# Side-chain swaps in a minibinder against an Actinomadura Roadblock/LC7 domain-containing protein

The target was a Roadblock/LC7 domain-containing protein from Actinomadura.

Target sequence: MTEHDTVELIHLADDLGNGVVLRITGQDARSLEGTIEVASYFVSGSINTRVDREDLAAWEKVLDSLAQDDGGAAWREDQRATEIHLDLDDDRVHVAVVDRHSFLVTVELTIEVAEDWLEDHRERLTATRALLPE

Starting minibinder sequence: PTLVEVLVEANARLILAEYGARNYRQEMFRLREKFFGIIQAVRGYLRSQGVSEEETERIVAALKEEREEFLKKTRRRVKELRAQ

Co-folded model of the target and the binder:
Amino acid sequence: MTEHDTVELIHLADDLGNGVVLRITGQDARSLEGTIEVASYFVSGSINTRVDREDLAAWEKVLDSLAQDDGGAAWREDQRATEIHLDLDDDRVHVAVVDRHSFLVTVELTIEVAEDWLEDHRERLTATRALLPE
Amino acid sequence: PTLVEVLVEANARLILAEYGARNYRQEMFRLREKFFGIIQAVRGYLRSQGVSEEETERIVAALKEEREEFLKKTRRRVKELRAQ
């Protein structure tokens, strides 16, 4: 049992060991510190990132887009930040984690998602927003 | 057909011919990435010509909207062709 709330804005994982997780690790008055962690059965890695209110609003738009229709959506494209691109078709999501600025690496995974994954991620978004002061 | 419709059809058929139905999501990401490169080139060109940041970003936003519509049509066409 965890005695502390560990907030994950993004938690995409399946039973095969594939996953993409954005975990909040700290904060200051204006932004949250976190890591984007990627895993497959034979490869894993992470990159540090920061998330501010504008980023959270952008993530909400990604979730809204995918709730309307299957398809593609990009989080923080054209920003100076690690990007997460999603392409949803039914219960499978293709995820690309893109670092255009520091290491120039792209990691792509296909992850099976639970039926209620969008509702889960809206709850995660609410919890994450609560960490930032007004 | 319009030029956009021809390009949608061509891209959909290329995606299926090269990668098959199970991999089309990856190819949709790659197509989005190709458009991103074009949009960045357009931004660079406009800036080099002295176009204001405000006007440049207005043009870029319009191109992003066109990109999304093109991707949506291409995805729909891929799914239609796959079902045949």
């Amino acid at each position: 049992m965890t005695e502390h709330d560990t907030v994950e804005l993004i938690h995409l994982a399946d039973d095969l060991g594939n996953g993409v997780v954005l975990r909040i690790t700290g904060q200051d008055a204006r932004s949250l510190e976190g890591t984007i962690e990627v895993a497959s059965y034979f490869v894993s890695g992470s990159i540090n990132t920061r998330v501010d209110r504008e980023d959270l609003a952008a993530w909400e738009k990604v979730l809204d887009s995918l709730a309307q229709d299957d398809g593609g959506a990009a989080w923080r494209e054209d920003q100076r930040a690690t990007e997460i691109h999603l392409d949803l078709d039914d219960d499978r999501v293709h995820v690309a984690v893109v670092d255009r600025h520091s290491f120039l690496v792209t990691v792509e995974l296909t992850i099976e998602v639970a039926e209620d994954w969008l509702e889960d991620h809206r709850e995660r978004l609410t919890a994450t927003r609560a960490l930032l002061p007004e | 057909p319009t030029l956009v419709e021809v390009l949608v059809e061509a891209n959909a058929r290329l995606i299926l011919a090269e990668y098959g139905a199970r991999n089309y999501r990856q190819e949709m990401f790659r197509l989005r990435e190709k458009f991103f490169g074009i949009i960045q080139a357009v931004r660079g060109y406009l800036r080099s010509q002295g176009v204001s940041e405000e006007e440049t970003e207005r043009i870029v936003a319009a191109l992003k909207e066109e990109r999304e519509e093109f991707l949506k049509k291409t995805r729909r066409r891929v799914k239609e062709l796959r079902a045949q």

All structures and binding changes were predicted computationally, not measured in the laboratory.

## The surface around target D69, E77, D78 and R100

The first swap, K72Y in binder helix 3, was classified as neutral for predicted affinity. The lysine had only grazed target D69, and the tyrosine found no stable partner, suggesting that neither contributed much. The starting design remained the reference, meaning the best design so far, on which each swap was made and against which it was judged.

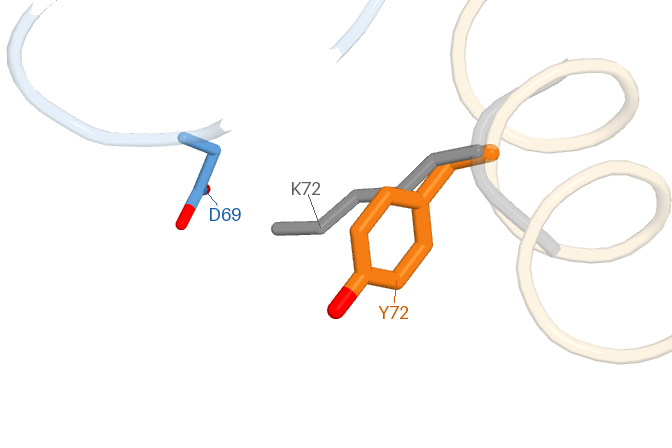
K72Y beside target D69, with the old side chain in gray, the new one in orange and the target residue in blue. Each close-up shows one of several predicted models, with close polar atoms joined by dashes; some don't hold up in repeat predictions, and the text doesn't count them.

Introduced into binder helix 2, Q40Y was a setback for predicted binding and was dropped. The glutamine had lightly brushed target D78, whereas the tyrosine made no lasting contact. Elsewhere, binder K79 gained a salt bridge to target D70, and binder E57 no longer lay near the like charge of target D78. Both shifts looked favorable, so the contacts did not explain the decline.

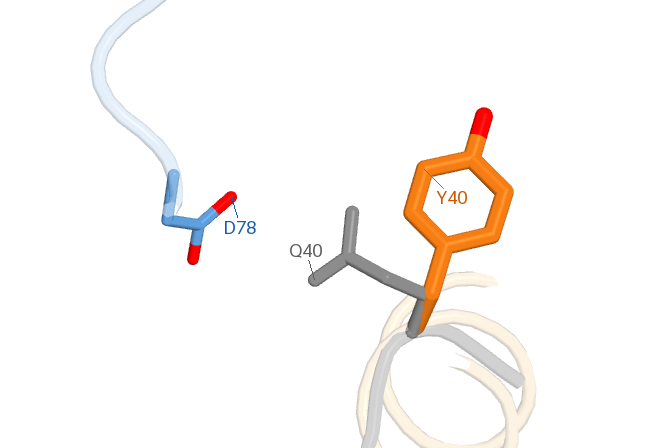
Q40Y shown with target D78.

The F36W variant was predicted to bind about as well as the reference. Either ring, projecting from helix 2, lay against target loop residues E77, D78 and R100. The patch apparently had room for a larger aromatic group without rewarding it, and phenylalanine stayed.

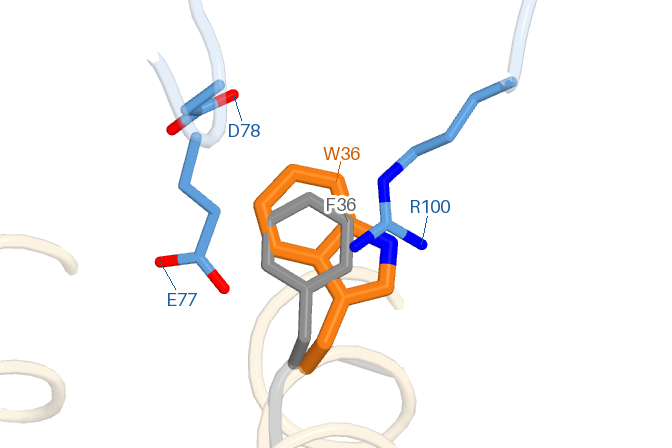
F36W with target E77, D78 and R100.

Computed affinity following E33W turned out far lower, and the swap was rejected. This helix 2 glutamate had formed a salt bridge with target R100, despite lying near the target's acidic E77 and E83. Tryptophan instead rested against target V98 and R100, while binder F29 lost its packing with V98, and binder R25 with target D87 and H94. The missing charge pair, the added bulk or both were probably responsible.

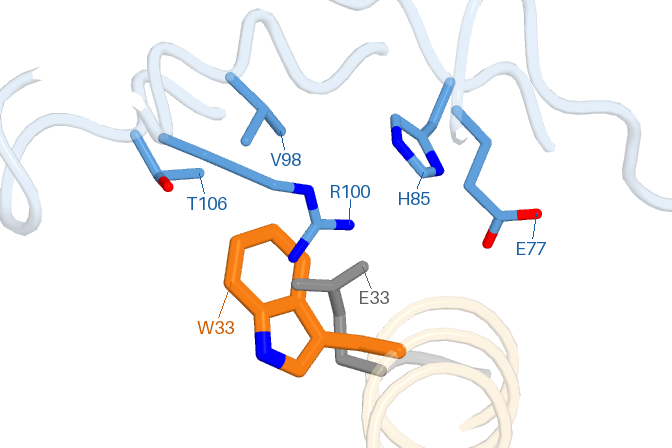
E33W among target E77, H85, V98, R100 and T106.

For R67K in helix 3, modelled binding held steady, and arginine was retained. Lysine preserved the salt bridge to target E77, which binder R32 now also engaged. Either basic side chain seemed to suit this acidic loop residue.

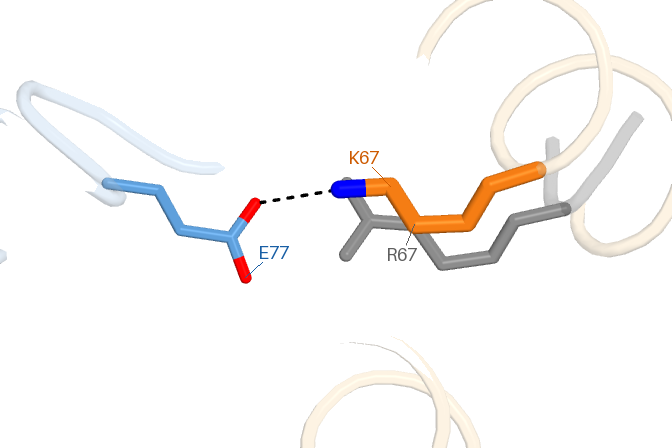
R67K beside target E77.

E33D fell into the neutral class for predicted affinity and was not adopted. The shorter aspartate still paired with target R100 and avoided the nearby negative charges of target E77 and E83. Relieving that repulsion brought no evident gain, and together with E33W this suggested that an acid able to reach R100 mattered more than its length.

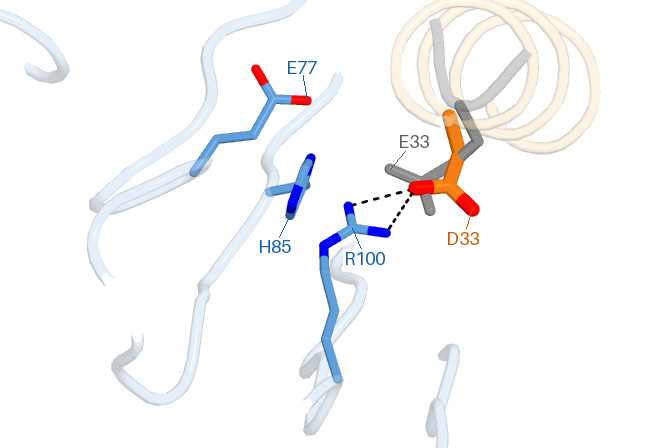
E33D with target E77, H85 and R100.

## The charged sites at target D89, E77 and R92

Placed in helix 2, Y24F improved predicted binding and became the new reference. Removing the hydroxyl cost a hydrogen bond to target D89, but the ring stayed against that residue. Neighboring binder R25 gained a hydrogen bond to the D89 backbone and contact with target R92, so the smaller ring may have let this part of the helix settle more closely.

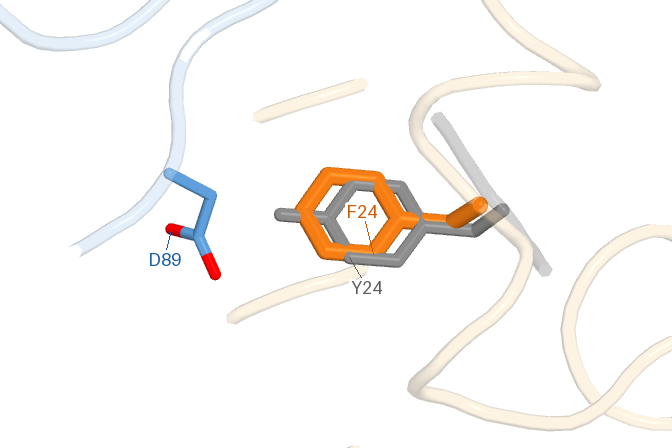
Y24F beside target D89.

The R67E variant was a worse binder than the reference in the prediction and was discarded. Reversing the charge replaced the salt bridge to target E77 with a close approach between acids. Since lysine had been tolerated here, the position appeared to favor positive charge rather than arginine specifically.

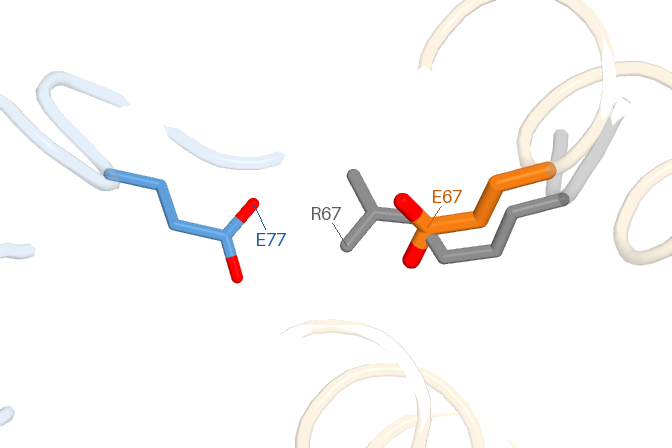
R67E shown with target E77.

Predicted affinity after R25Q was higher, and this helix 2 swap was carried forward. Arginine had lain across target D87, D89, R92 and H94, with a salt bridge to D89 and hydrogen bonds to the backbone of D89 and R92. Glutamine stayed against D87, D89 and H94 and hydrogen-bonded to the D87 side chain and the backbone of D87 and R92. The backbone of binder R22 also gained a hydrogen bond to R92. Removing a long, positive side chain from beside a target arginine plausibly outweighed the lost salt bridge.

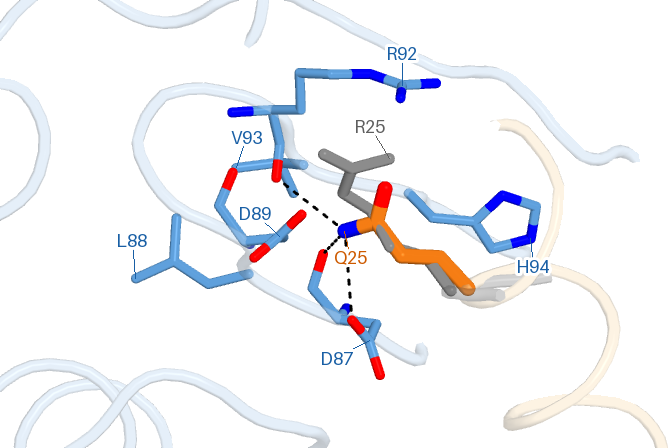
R25Q with target D87, L88, D89, R92, V93 and H94.

For R22M, in the binder loop before helix 2, computed binding was essentially unchanged, and the reference stood. Methionine only skimmed target R92, and the backbone hydrogen bond to it disappeared, as did the salt bridge between binder K79 and target D70. Neither interaction seemed essential.

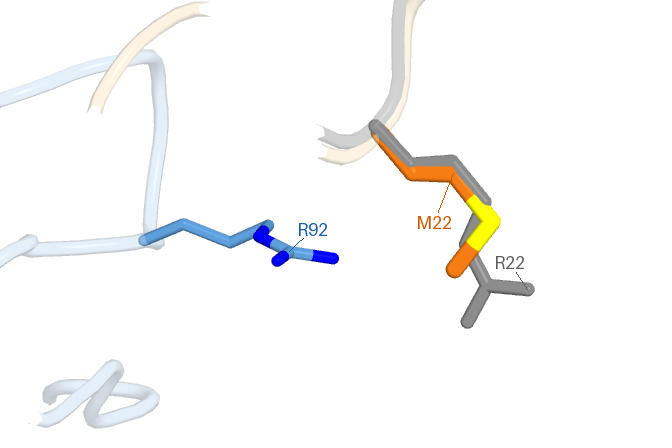
R22M beside target R92.

Q25M was classed as affinity-neutral by prediction and was not kept. Methionine gave up the glutamine's hydrogen bonds and nestled against target D87, L88, D89, R92 and H94. Broader packing may have compensated, or those bonds may have mattered less than the absence of arginine.

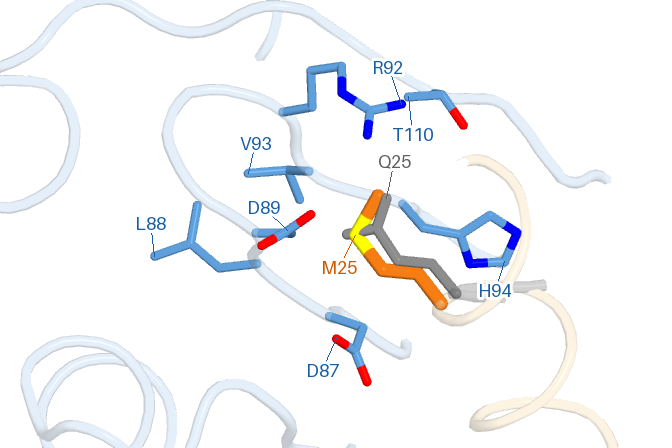
Q25M among target D87, L88, D89, R92, H94 and their neighbors.

Introduced at the same position, Q25E was a neutral change for modelled binding, so glutamine remained. Glutamate kept contact with target D87 and H94 and formed a salt bridge with R92, but it sat near the like charge of D89, which lost its pairing with binder K79. With amide, hydrophobic and acidic side chains faring alike, the earlier gain probably came from removing arginine.

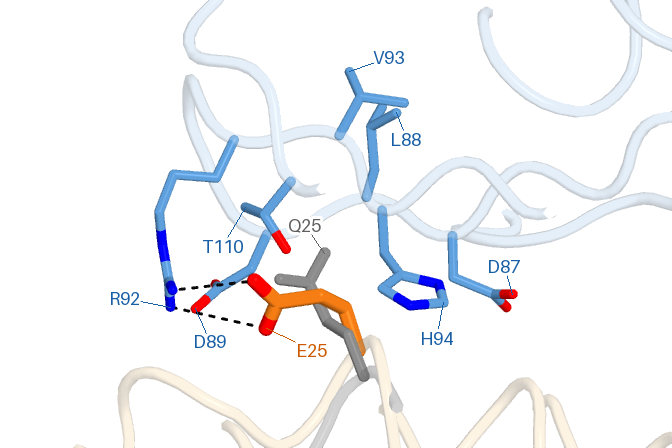
Q25E among target D87, D89, R92, H94 and their neighbors.

## The strand face around target H94 and E108

The F29Y variant was expected to be as good a binder as the reference, which was left in place. From helix 2, phenylalanine had covered target H85, H94, A96, V98, T106 and E108. Tyrosine lost V98 and T106 but held the rest, suggesting that this partly hydrophobic, partly polar face accepted either ring.

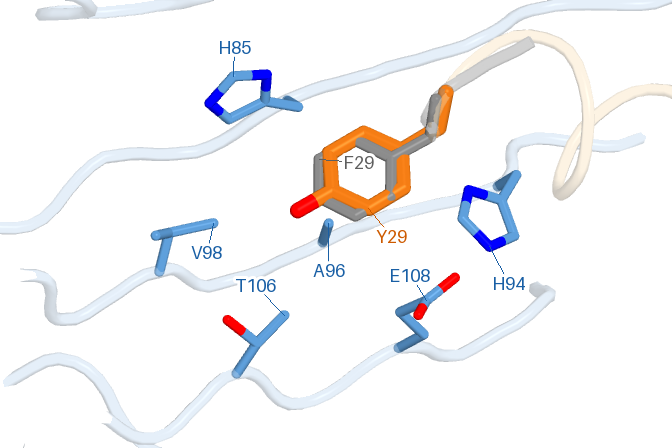
F29Y with target H85, H94, A96, V98, T106 and E108.

Modelled affinity following R30M came out unchanged, and the swap was set aside. The helix 2 arginine had formed a salt bridge with target E108, whereas methionine made no persistent contact. The pair may have been worth little, as is common when water competes for charged groups.

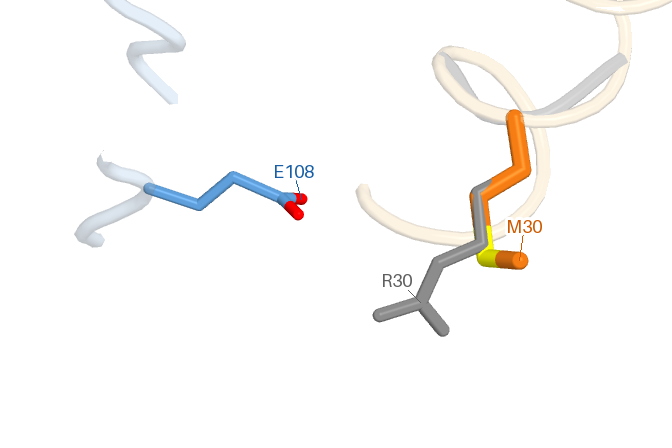
R30M beside target E108.

For Q26N, also in helix 2, predicted binding stayed level, and glutamine was retained. Asparagine turned marginal contacts with target H94 and E108 into hydrogen bonds. These perhaps only repaid the cost of stripping water from the polar groups.

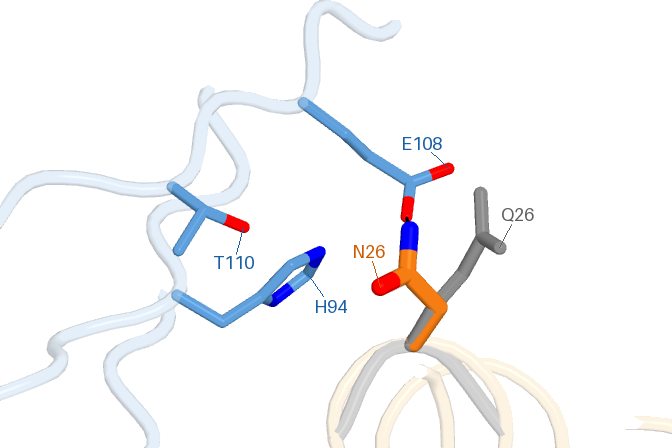
Q26N with target H94, E108 and T110.

## The margins of the interface

E27G was classified as affinity-enhancing in the prediction and entered the reference. Neither residue at this helix 2 position made steady contact with the target, and the only contact change was that binder E33 no longer lay close to target E83. Less negative charge near an acidic surface, or a small adjustment of the helix, might have helped. The contacts did not settle the cause, and glycine usually destabilizes helices.

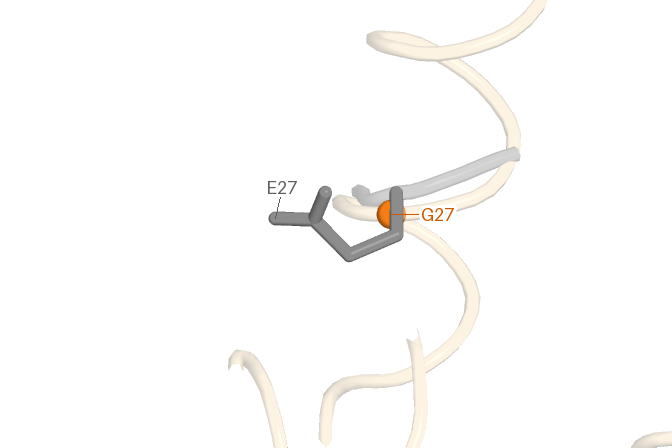
E27G, with no target residue near enough to be drawn.

Introduced into helix 3, T74V made no appreciable difference to computed binding and was not carried forward. Valine exchanged a hydroxyl for a methyl group at nearly constant size, and neither side chain engaged the target consistently.

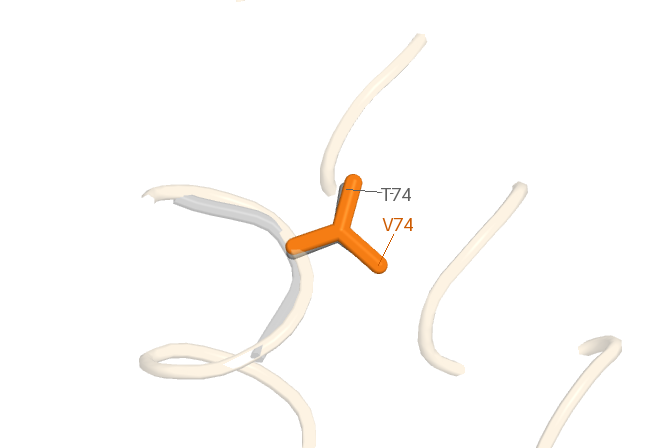
T74V, with no target residue close enough to appear.

The R30L variant matched the reference in predicted binding without replacing it. Like methionine, leucine gave up the salt bridge to target E108 and found no lasting substitute, supporting the inference that this pair was dispensable.

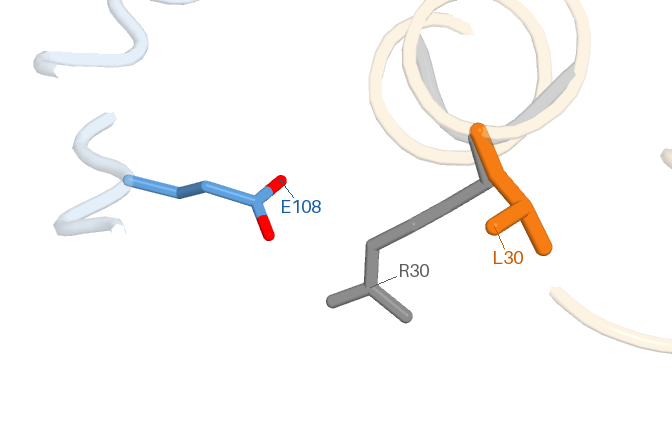
R30L shown with target E108.

Expected affinity after R22P was about the same, and arginine stayed. Proline preserved the loop's backbone hydrogen bond to target R92 while removing a positive charge from its vicinity. Any repulsion from this loop position was presumably weak.

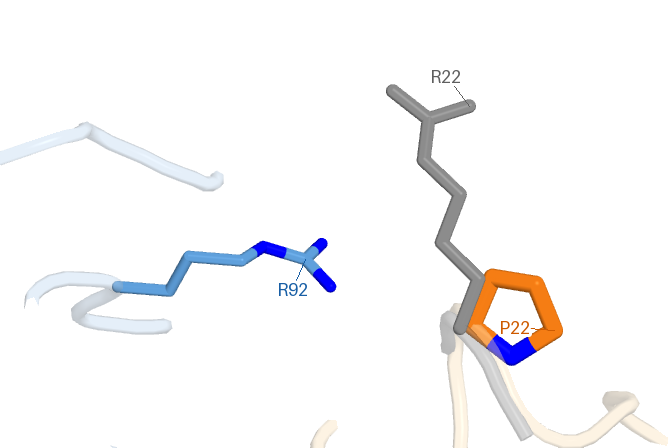
R22P beside target R92.

## The interface as a whole

The best design overall carried Y24F+R25Q+E27G. It was predicted to bind far better than the starting design, and its interface was modelled with confidence.

Final sequence: PTLVEVLVEANARLILAEYGARNFQQGMFRLREKFFGIIQAVRGYLRSQGVSEEETERIVAALKEEREEFLKKTRRRVKELRAQ

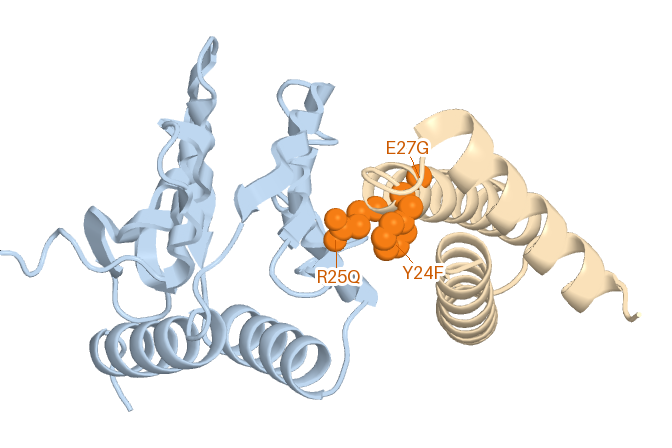
The final complex, with the target in pale blue, the binder in pale orange and the side chains that differ from the start as orange spheres.

The predictions favored a binder that set aromatic rings from helix 2 against the target and met its acids with basic residues. Binder F29 covered the strand face, where tyrosine also served, and binder F36 lay on target E77, D78 and R100, where tryptophan also served. Beside target D89, position 24 did better with phenylalanine than tyrosine. Position 25 favored glutamine over arginine, with methionine and glutamate equally acceptable, and position 27 favored glycine over glutamate for uncertain reasons.

Among the charges, the predictions favored an acid at binder position 33 facing target R100, and arginine or lysine at position 67 facing target E77. Further salt bridges, whose importance was not tested, joined binder R32 to target E77, binder R43 and K64 to target D78, binder R75 to target D87, and binder K79 and R82 to target D89. Binder positions 22, 26, 30, 72 and 74 tolerated the swaps tried. The changes to avoid for predicted binding were tyrosine at 40, an acid at 67 and, above all, tryptophan in place of the acid at 33.